The target is the double-stranded DNA deaminase immunity protein of Burkholderia cenocepacia.

Target sequence: MYADDFDGEIEIDEVDSLVEFLSRRPAFDANNFVLTFEESGFPQLNIFAKNDIAVVYYMDIGENFVSKGNSASGGTEKFYENKLGGEVDLSKDCVVSKEQMIEAAKQFFATKQRPEQLTWSEL

Starting nanobody, numbered sequentially along the chain: QLQLVESGGGLVQAGGSLRLSCTASGFRRSNGWFRQGPGKEREFVASILLLDDSTNYADSVKGRFTISRDNAKNTLYLQMNSLKSEDTAVYYCAANRRSLFTFSEDPEELDYWGKGTRVTVSS

All structures and outcomes here are computed, so each change in binding is a prediction rather than a measurement.

Round 1 makes F27G/R28N/L100T in the starting design, and predicted binding is about unchanged. The binder's F27 ring had rested against target Y2, D4, E9, V34 and T36, while R28 formed salt bridges with target D4 and E9. In their place, G27 and N28 make backbone hydrogen bonds to target E39 and S40. T100 gives up leucine's packing against target F48 and Y57 but hydrogen-bonds to target N46. The new bonds may offset the losses. The start remains the running best.

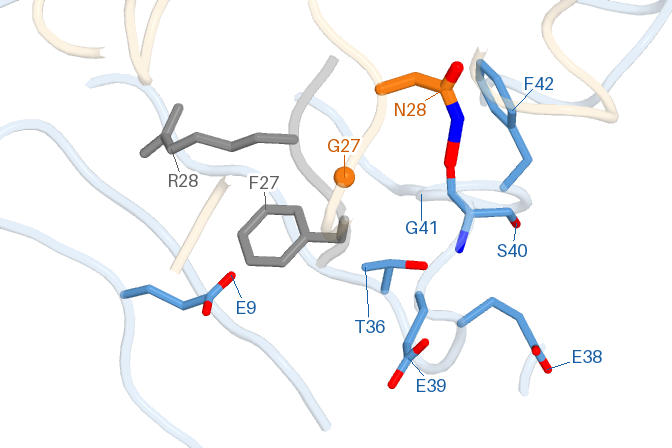
F27G/R28N near target E9, T36, E39 and S40, with old side chains gray, new ones orange and target residues blue. Dashes in these pictures mark polar contacts in a single prediction; the discussion ignores those that don't recur across predictions.

Round 2, S99L/F101L, scores below the running best. L99 makes fuller contact with target E81 than serine did. L101 still reaches target F48 and V88, but loses target Y57 and L90, which the larger ring had touched. Binder F27 also leaves target Y2, D4 and V34. Reduced packing is a plausible cost, though neither substitution is tested alone.

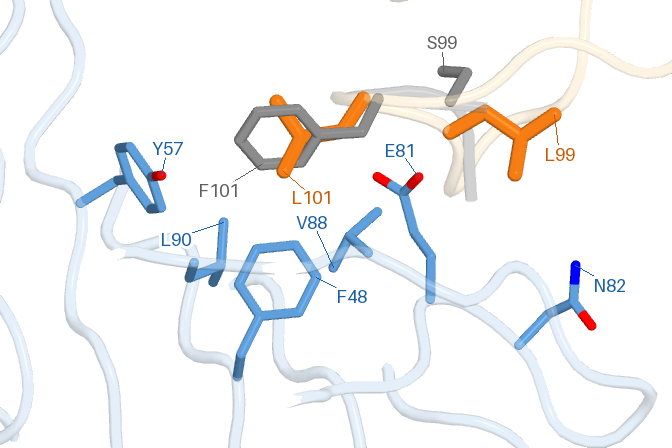
S99L/F101L with target F48, Y57, E81, V88 and L90.

In round 3, L50W/R98H/S99N leaves the modelled interaction about as strong as before and is not kept. Histidine at 98 loses arginine's salt bridge to target D4 and its hydrogen bonds to target N32. Meanwhile, the bulky W50 settles against target F42 and M59, and N99 hydrogen-bonds to target N82. The pose shifts, and the gains and losses appear to cancel.

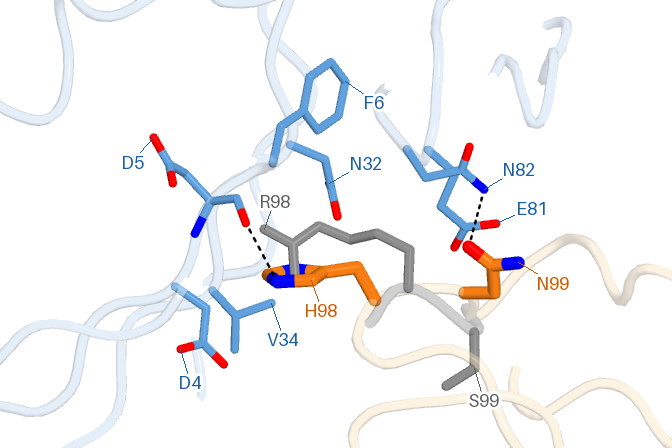
R98H/S99N among target D4, D5, N32, E81 and N82.

Round 4 tries R29L/N31G, which scores level with the running best and does not replace it. R29 had hydrogen-bonded to the backbone of target S40 and leaned against target F42, which leucine only grazes. Position 31 has no steady contact either way. In the shifted pose, binder S25 bonds to the backbone of target S40, which may explain why the arginine can be spared.

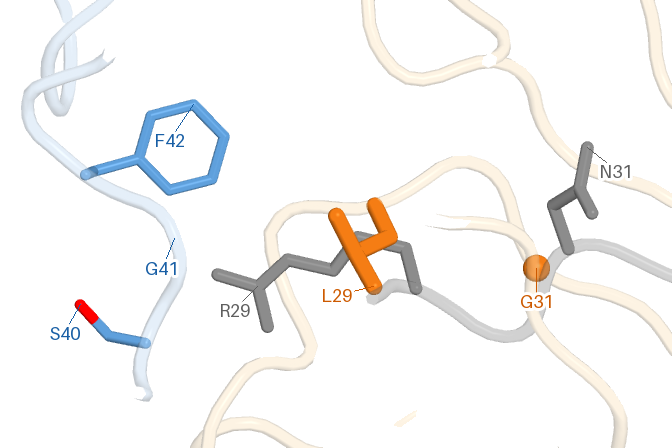
R29L/N31G beside target S40, G41 and F42.

Round 5, R28F/F101L/T102G, is predicted to impair binding. The variant has no reliable pose, so we can reason only from what is removed: the charge that paired with target D4 and E9, the ring against target F48, Y57, V88 and L90, and the hydroxyl bonded to target E81. The cost cannot be divided among them.

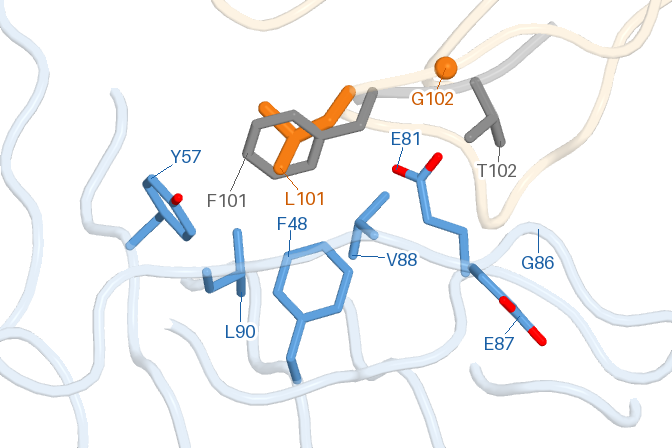
F101L/T102G with target F48, Y57, E81, G86 and V88.

With R98H/S99K/T102Q in round 6, the modelled interaction gets weaker. H98 again lacks the salt bridge to target D4. K99 hydrogen-bonds to target N32 and the backbone of target E81, while Q102 exchanges threonine's side-chain bond to target E81 for one to target N82. New hydrogen bonds do not guarantee a gain. Since R98H was tolerated in round 3, it cannot simply take the blame.

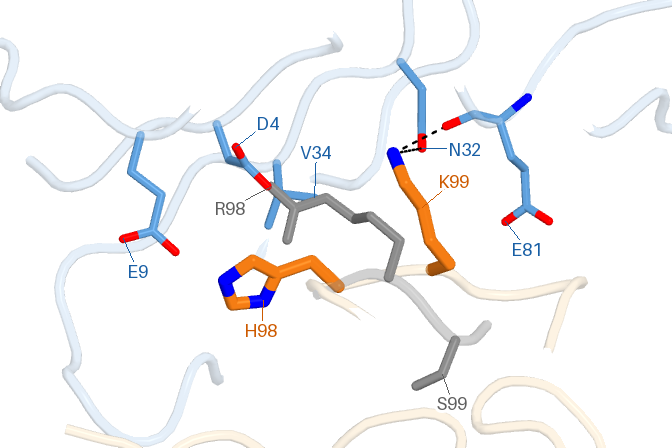
R98H/S99K near target D4, N32, V34 and E81, with the old binder laid onto the new pose.

Round 7 introduces S99R/L100K and scores far below the running best. The new contacts are too uncertain to describe, but L100 had been nestled among target N46, F48, Y57 and M59. That patch is largely nonpolar, and a lysine there would probably have to shed water without finding a good partner for its charge.

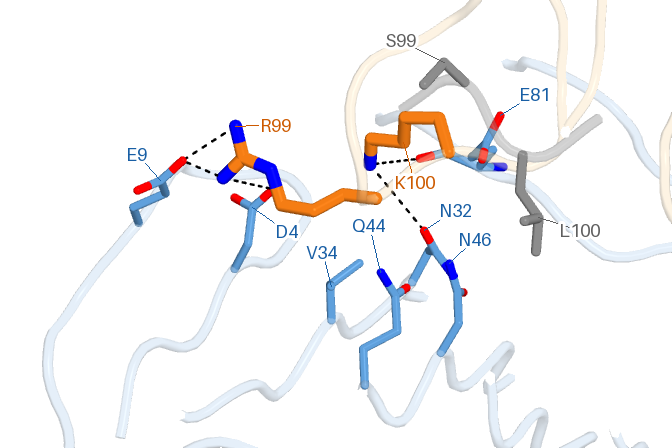
S99R/L100K with target D4, N32, Q44, N46 and E81.

In round 8, F27L/T102S weakens the modelled interaction, and no dependable pose emerges. Both substitutions keep the general chemistry while trimming the side chain. Leucine may cover less of the target surface around Y2, V34 and T36, and serine lacks the methyl group of the threonine that lay against target G86. Both explanations are tentative.

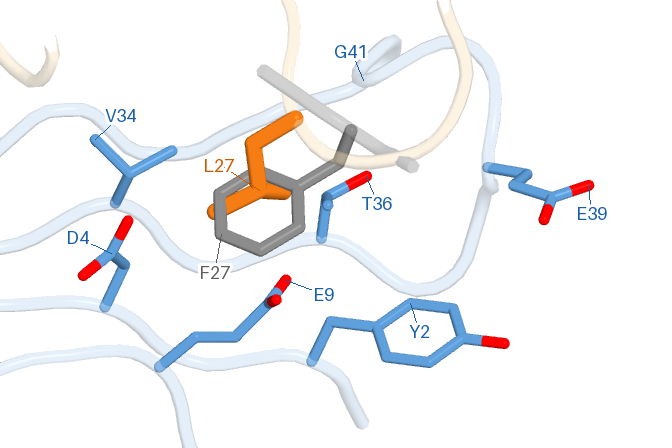
F27L near target Y2, D4, E9, V34 and T36.

Round 9, L51V/L100K/T102R, is predicted to impair binding severely. Again the binder cannot be placed with confidence. Both original leucines had touched target Y57 and M59, and T102 had bonded to target E81. The large drops here and in round 7 share L100K, which suggests that this patch rejects a positive charge, although lysine is never tried alone.

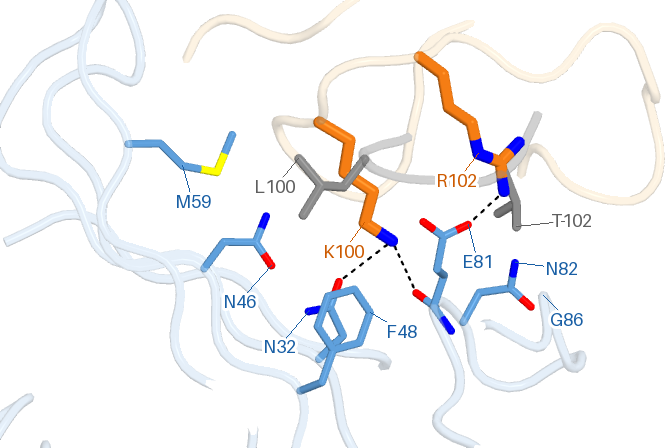
L100K/T102R among target N46, F48, M59, E81 and G86.

Round 10 makes E105P/P107E/L110Q, with no appreciable change in predicted binding, so the start stays the running best. None of these positions holds a steady contact with the target, before or after. That probably explains why such marked changes in charge and backbone flexibility are tolerated, even though binder F27 and R28 rearrange their contacts.

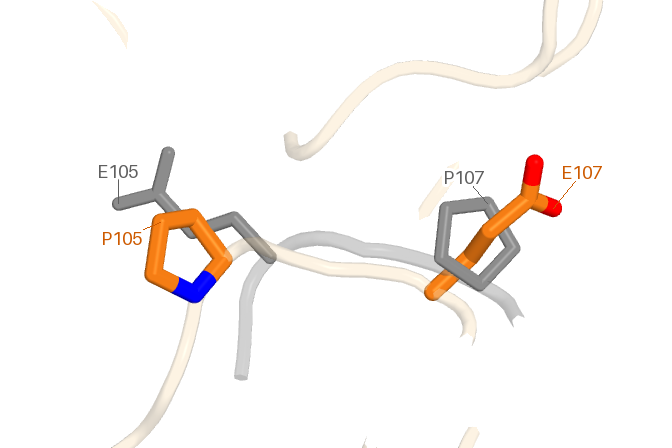
E105P/P107E, with no target residue close enough to draw.

F27V/T102Y, in round 11, scores below the running best. Valine merely brushes target S40, where phenylalanine had covered a broad patch of the target's strands. Y102 keeps the backbone hydrogen bond to target E81 but loses the side-chain one, and binder R28 loses its salt bridge to target D4. Losing the ring may contribute, though round 1 shows that some combinations can do without it.

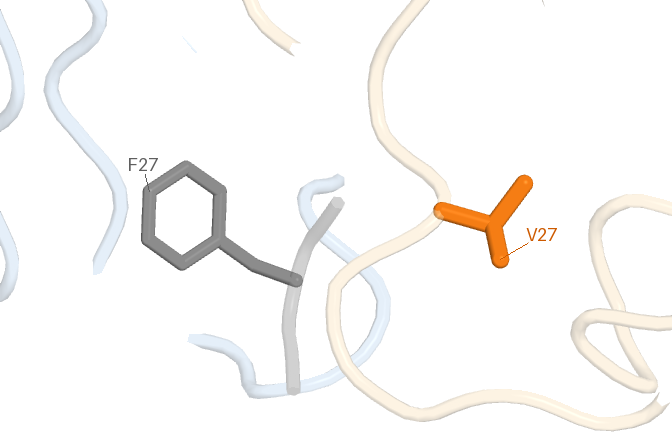
F27V, with the old binder laid onto the new pose and no target residue near enough to show.

Round 12 tests D53G/R97K; the modelled interaction holds about steady, and the pair is set aside. Position 53 has no lasting target contact. K97 still lies against target D4 and G8, but lacks arginine's salt bridge to D4. That particular bridge therefore seems dispensable, and keeping a charge evidently need not preserve its pairing.

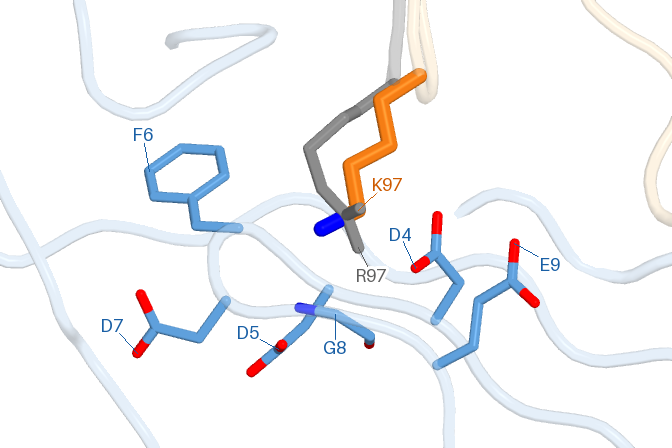
R97K beside target D4, D5, G8 and E9.

Round 13, R29N/S99L/S104Y, is predicted to improve binding. N29 gives up arginine's contacts with target S40 and F42. However, L99 now lies against target E81 and Y104 against target N82, where the two serines had offered little. Larger side chains plausibly fit this target loop more closely. S99L also appeared in round 2, which scored lower, so it is no guarantee of a gain. All three substitutions enter the new running best.

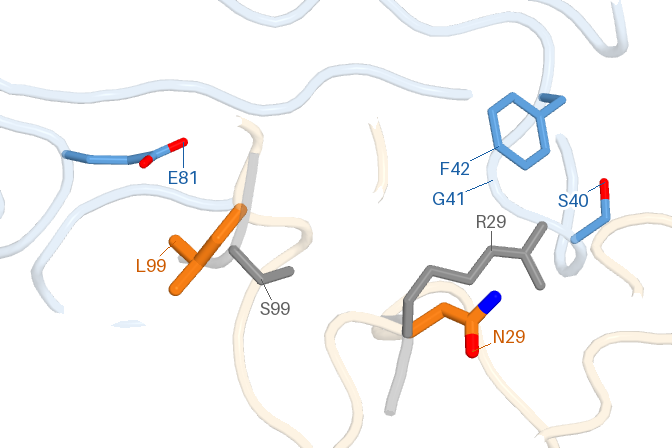
R29N/S99L with target S40, G41, F42 and E81.

Round 14 adds G26K/F27N/L100Y, which scores about the same as this running best and is not carried forward. The pose shifts: K26 meets target E39, and N27 lies by target G41 and F42, away from the ring's former site around target Y2 and T36. Y100 touches target E81 in place of the nonpolar patch. New hydrogen bonds, from binder N29 to target Q44 and binder R97 to target Y2, may compensate.

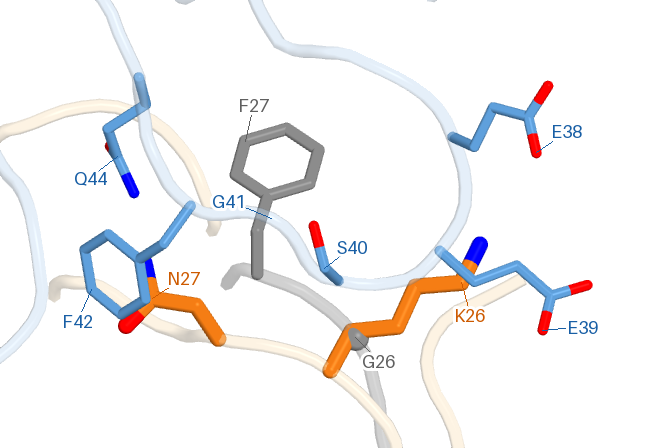
G26K/F27N near target E39, G41, F42 and Q44, with the old binder laid onto the new pose.

With S30F/F101L/E105T in round 15, the modelled interaction gets stronger, and this becomes the running best. The local contacts do not explain the gain. Positions 30 and 105 have no steady target partner, and L101 touches less than phenylalanine did, retaining target F48 and the backbone bond to target E81. Elsewhere, binder L51, R97 and R98 gain packing against target L123, E9 and D5, respectively. Set beside rounds 2 and 5, this suggests that how F101L fares depends on its company.

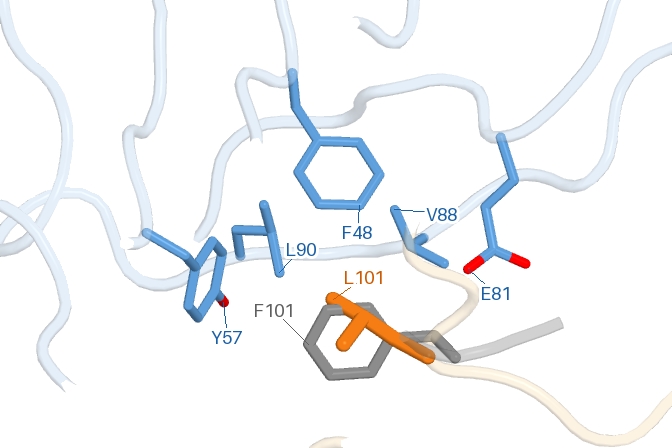
F101L among target F48, Y57, E81, V88 and L90.

Round 16, N31G/T102G/L110W, scores far below the running best. G102 keeps its backbone hydrogen bond to target E81 but loses threonine's side-chain bond and packing there. Neither 31 nor 110 steadily contacts the target, yet the pose shifts and binder F27 loses its backbone bond to target E39. An indirect effect on the binder's loops is possible.

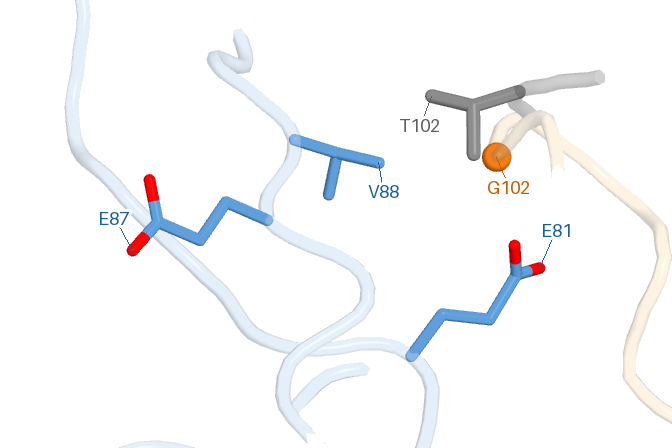
T102G beside target E81, E87 and V88.

In round 17, L49R/T102G strengthens the modelled interaction, and both substitutions join the running best. G102 has the same backbone bond to target E81 as in round 16, so the loss of threonine's contacts does not by itself account for that drop. R49 has no steady target contact. The benefit may be indirect, as binder F27 gains target S40, and binder R98 touches target F6 and hydrogen-bonds to target N32. Neither substitution can be credited separately.

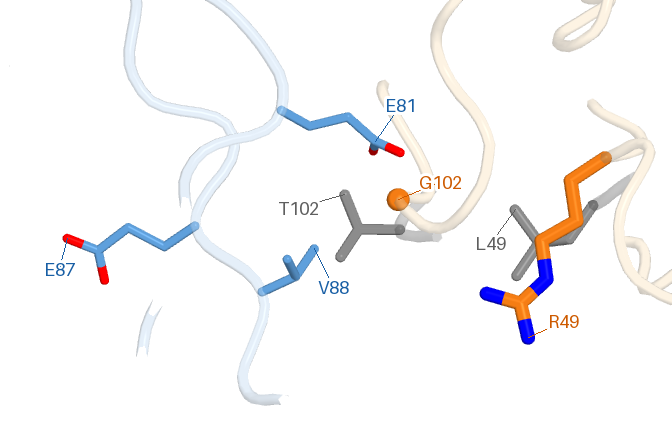
L49R/T102G with target E81, E87 and V88.

Round 18 tries R28F/N31G/L110W, leaving predicted binding about level and the running best unchanged. By now R28 has no steady target contact, so replacing it sacrifices no salt bridge, and none of the new residues engages the target. Elsewhere, binder L101 gains packing against target L90 and binder E109 against target L84, while binder Y104 loses its packing against target E81.

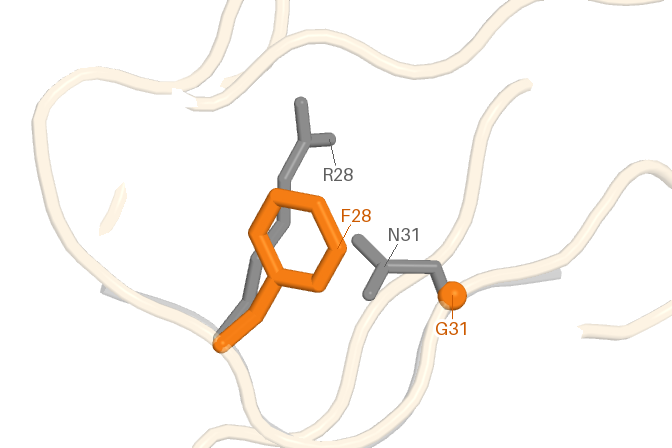
R28F/N31G, with no target residue close enough to draw.

Round 19 makes N31G/L110W, and the modelled interaction gets weaker. Neither position contacts the target steadily, but binder F27 loses its packing against target V34 and T36 and its backbone bond to target E39. As in round 16, the pair may disturb the interface indirectly. The only difference from round 18 is the absence of R28F, which appears to offset the cost without any steady contact of its own.

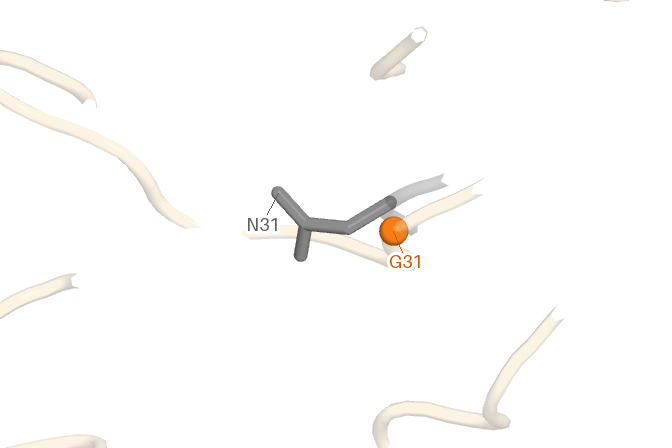
N31G, with no target residue near enough to show.

The overall best is the design from round 17, which scores far above the start and has a confidently predicted interface. It carries R29N/S30F/L49R/S99L/F101L/T102G/S104Y/E105T.

Final sequence: QLQLVESGGGLVQAGGSLRLSCTASGFRNFNGWFRQGPGKEREFVASIRLLDDSTNYADSVKGRFTISRDNAKNTLYLQMNSLKSEDTAVYYCAANRRLLLGFYTDPEELDYWGKGTRVTVSS

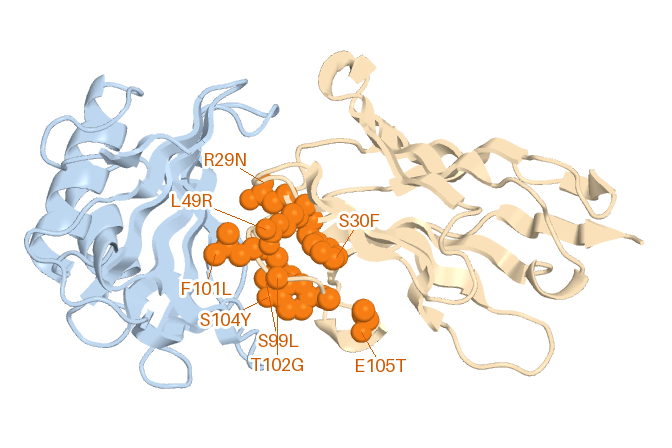
The whole final complex, with the target pale blue, the binder pale orange and side chains that differ from the start as orange spheres.

The predictions favor a binder whose residues 99 to 104 close around target E81. Positions 100 to 102 hydrogen-bond to it through their backbone, so glycine can serve at 102. L99 and Y104 add packing, and the tyrosine adds a hydrogen bond. Next to this, the target's F48, Y57, M59 and V88 suit nonpolar side chains, supplied by leucines at binder positions 51, 100 and 101, while binder L50 covers target F42.

Near the target's acidic N-terminal region, the favored design keeps two arginines: R97 pairs with target E9, and R98 hydrogen-bonds to target N32 and the backbones of target D5 and E81. Lysine at 97 and histidine at 98 are each tolerated in one combination, without a gain. An aromatic ring at binder position 27 covers target Y2, V34 and T36, and the small polar N29 bonds to target Q44.

The predictions argue most strongly against lysine at 100. They also discourage N31G/L110W without R28F, and no variant that shrinks F27 comes out ahead. Because F101L and T102G each occur in both higher- and lower-scoring designs, such substitutions are best judged in the full sequence that will carry them.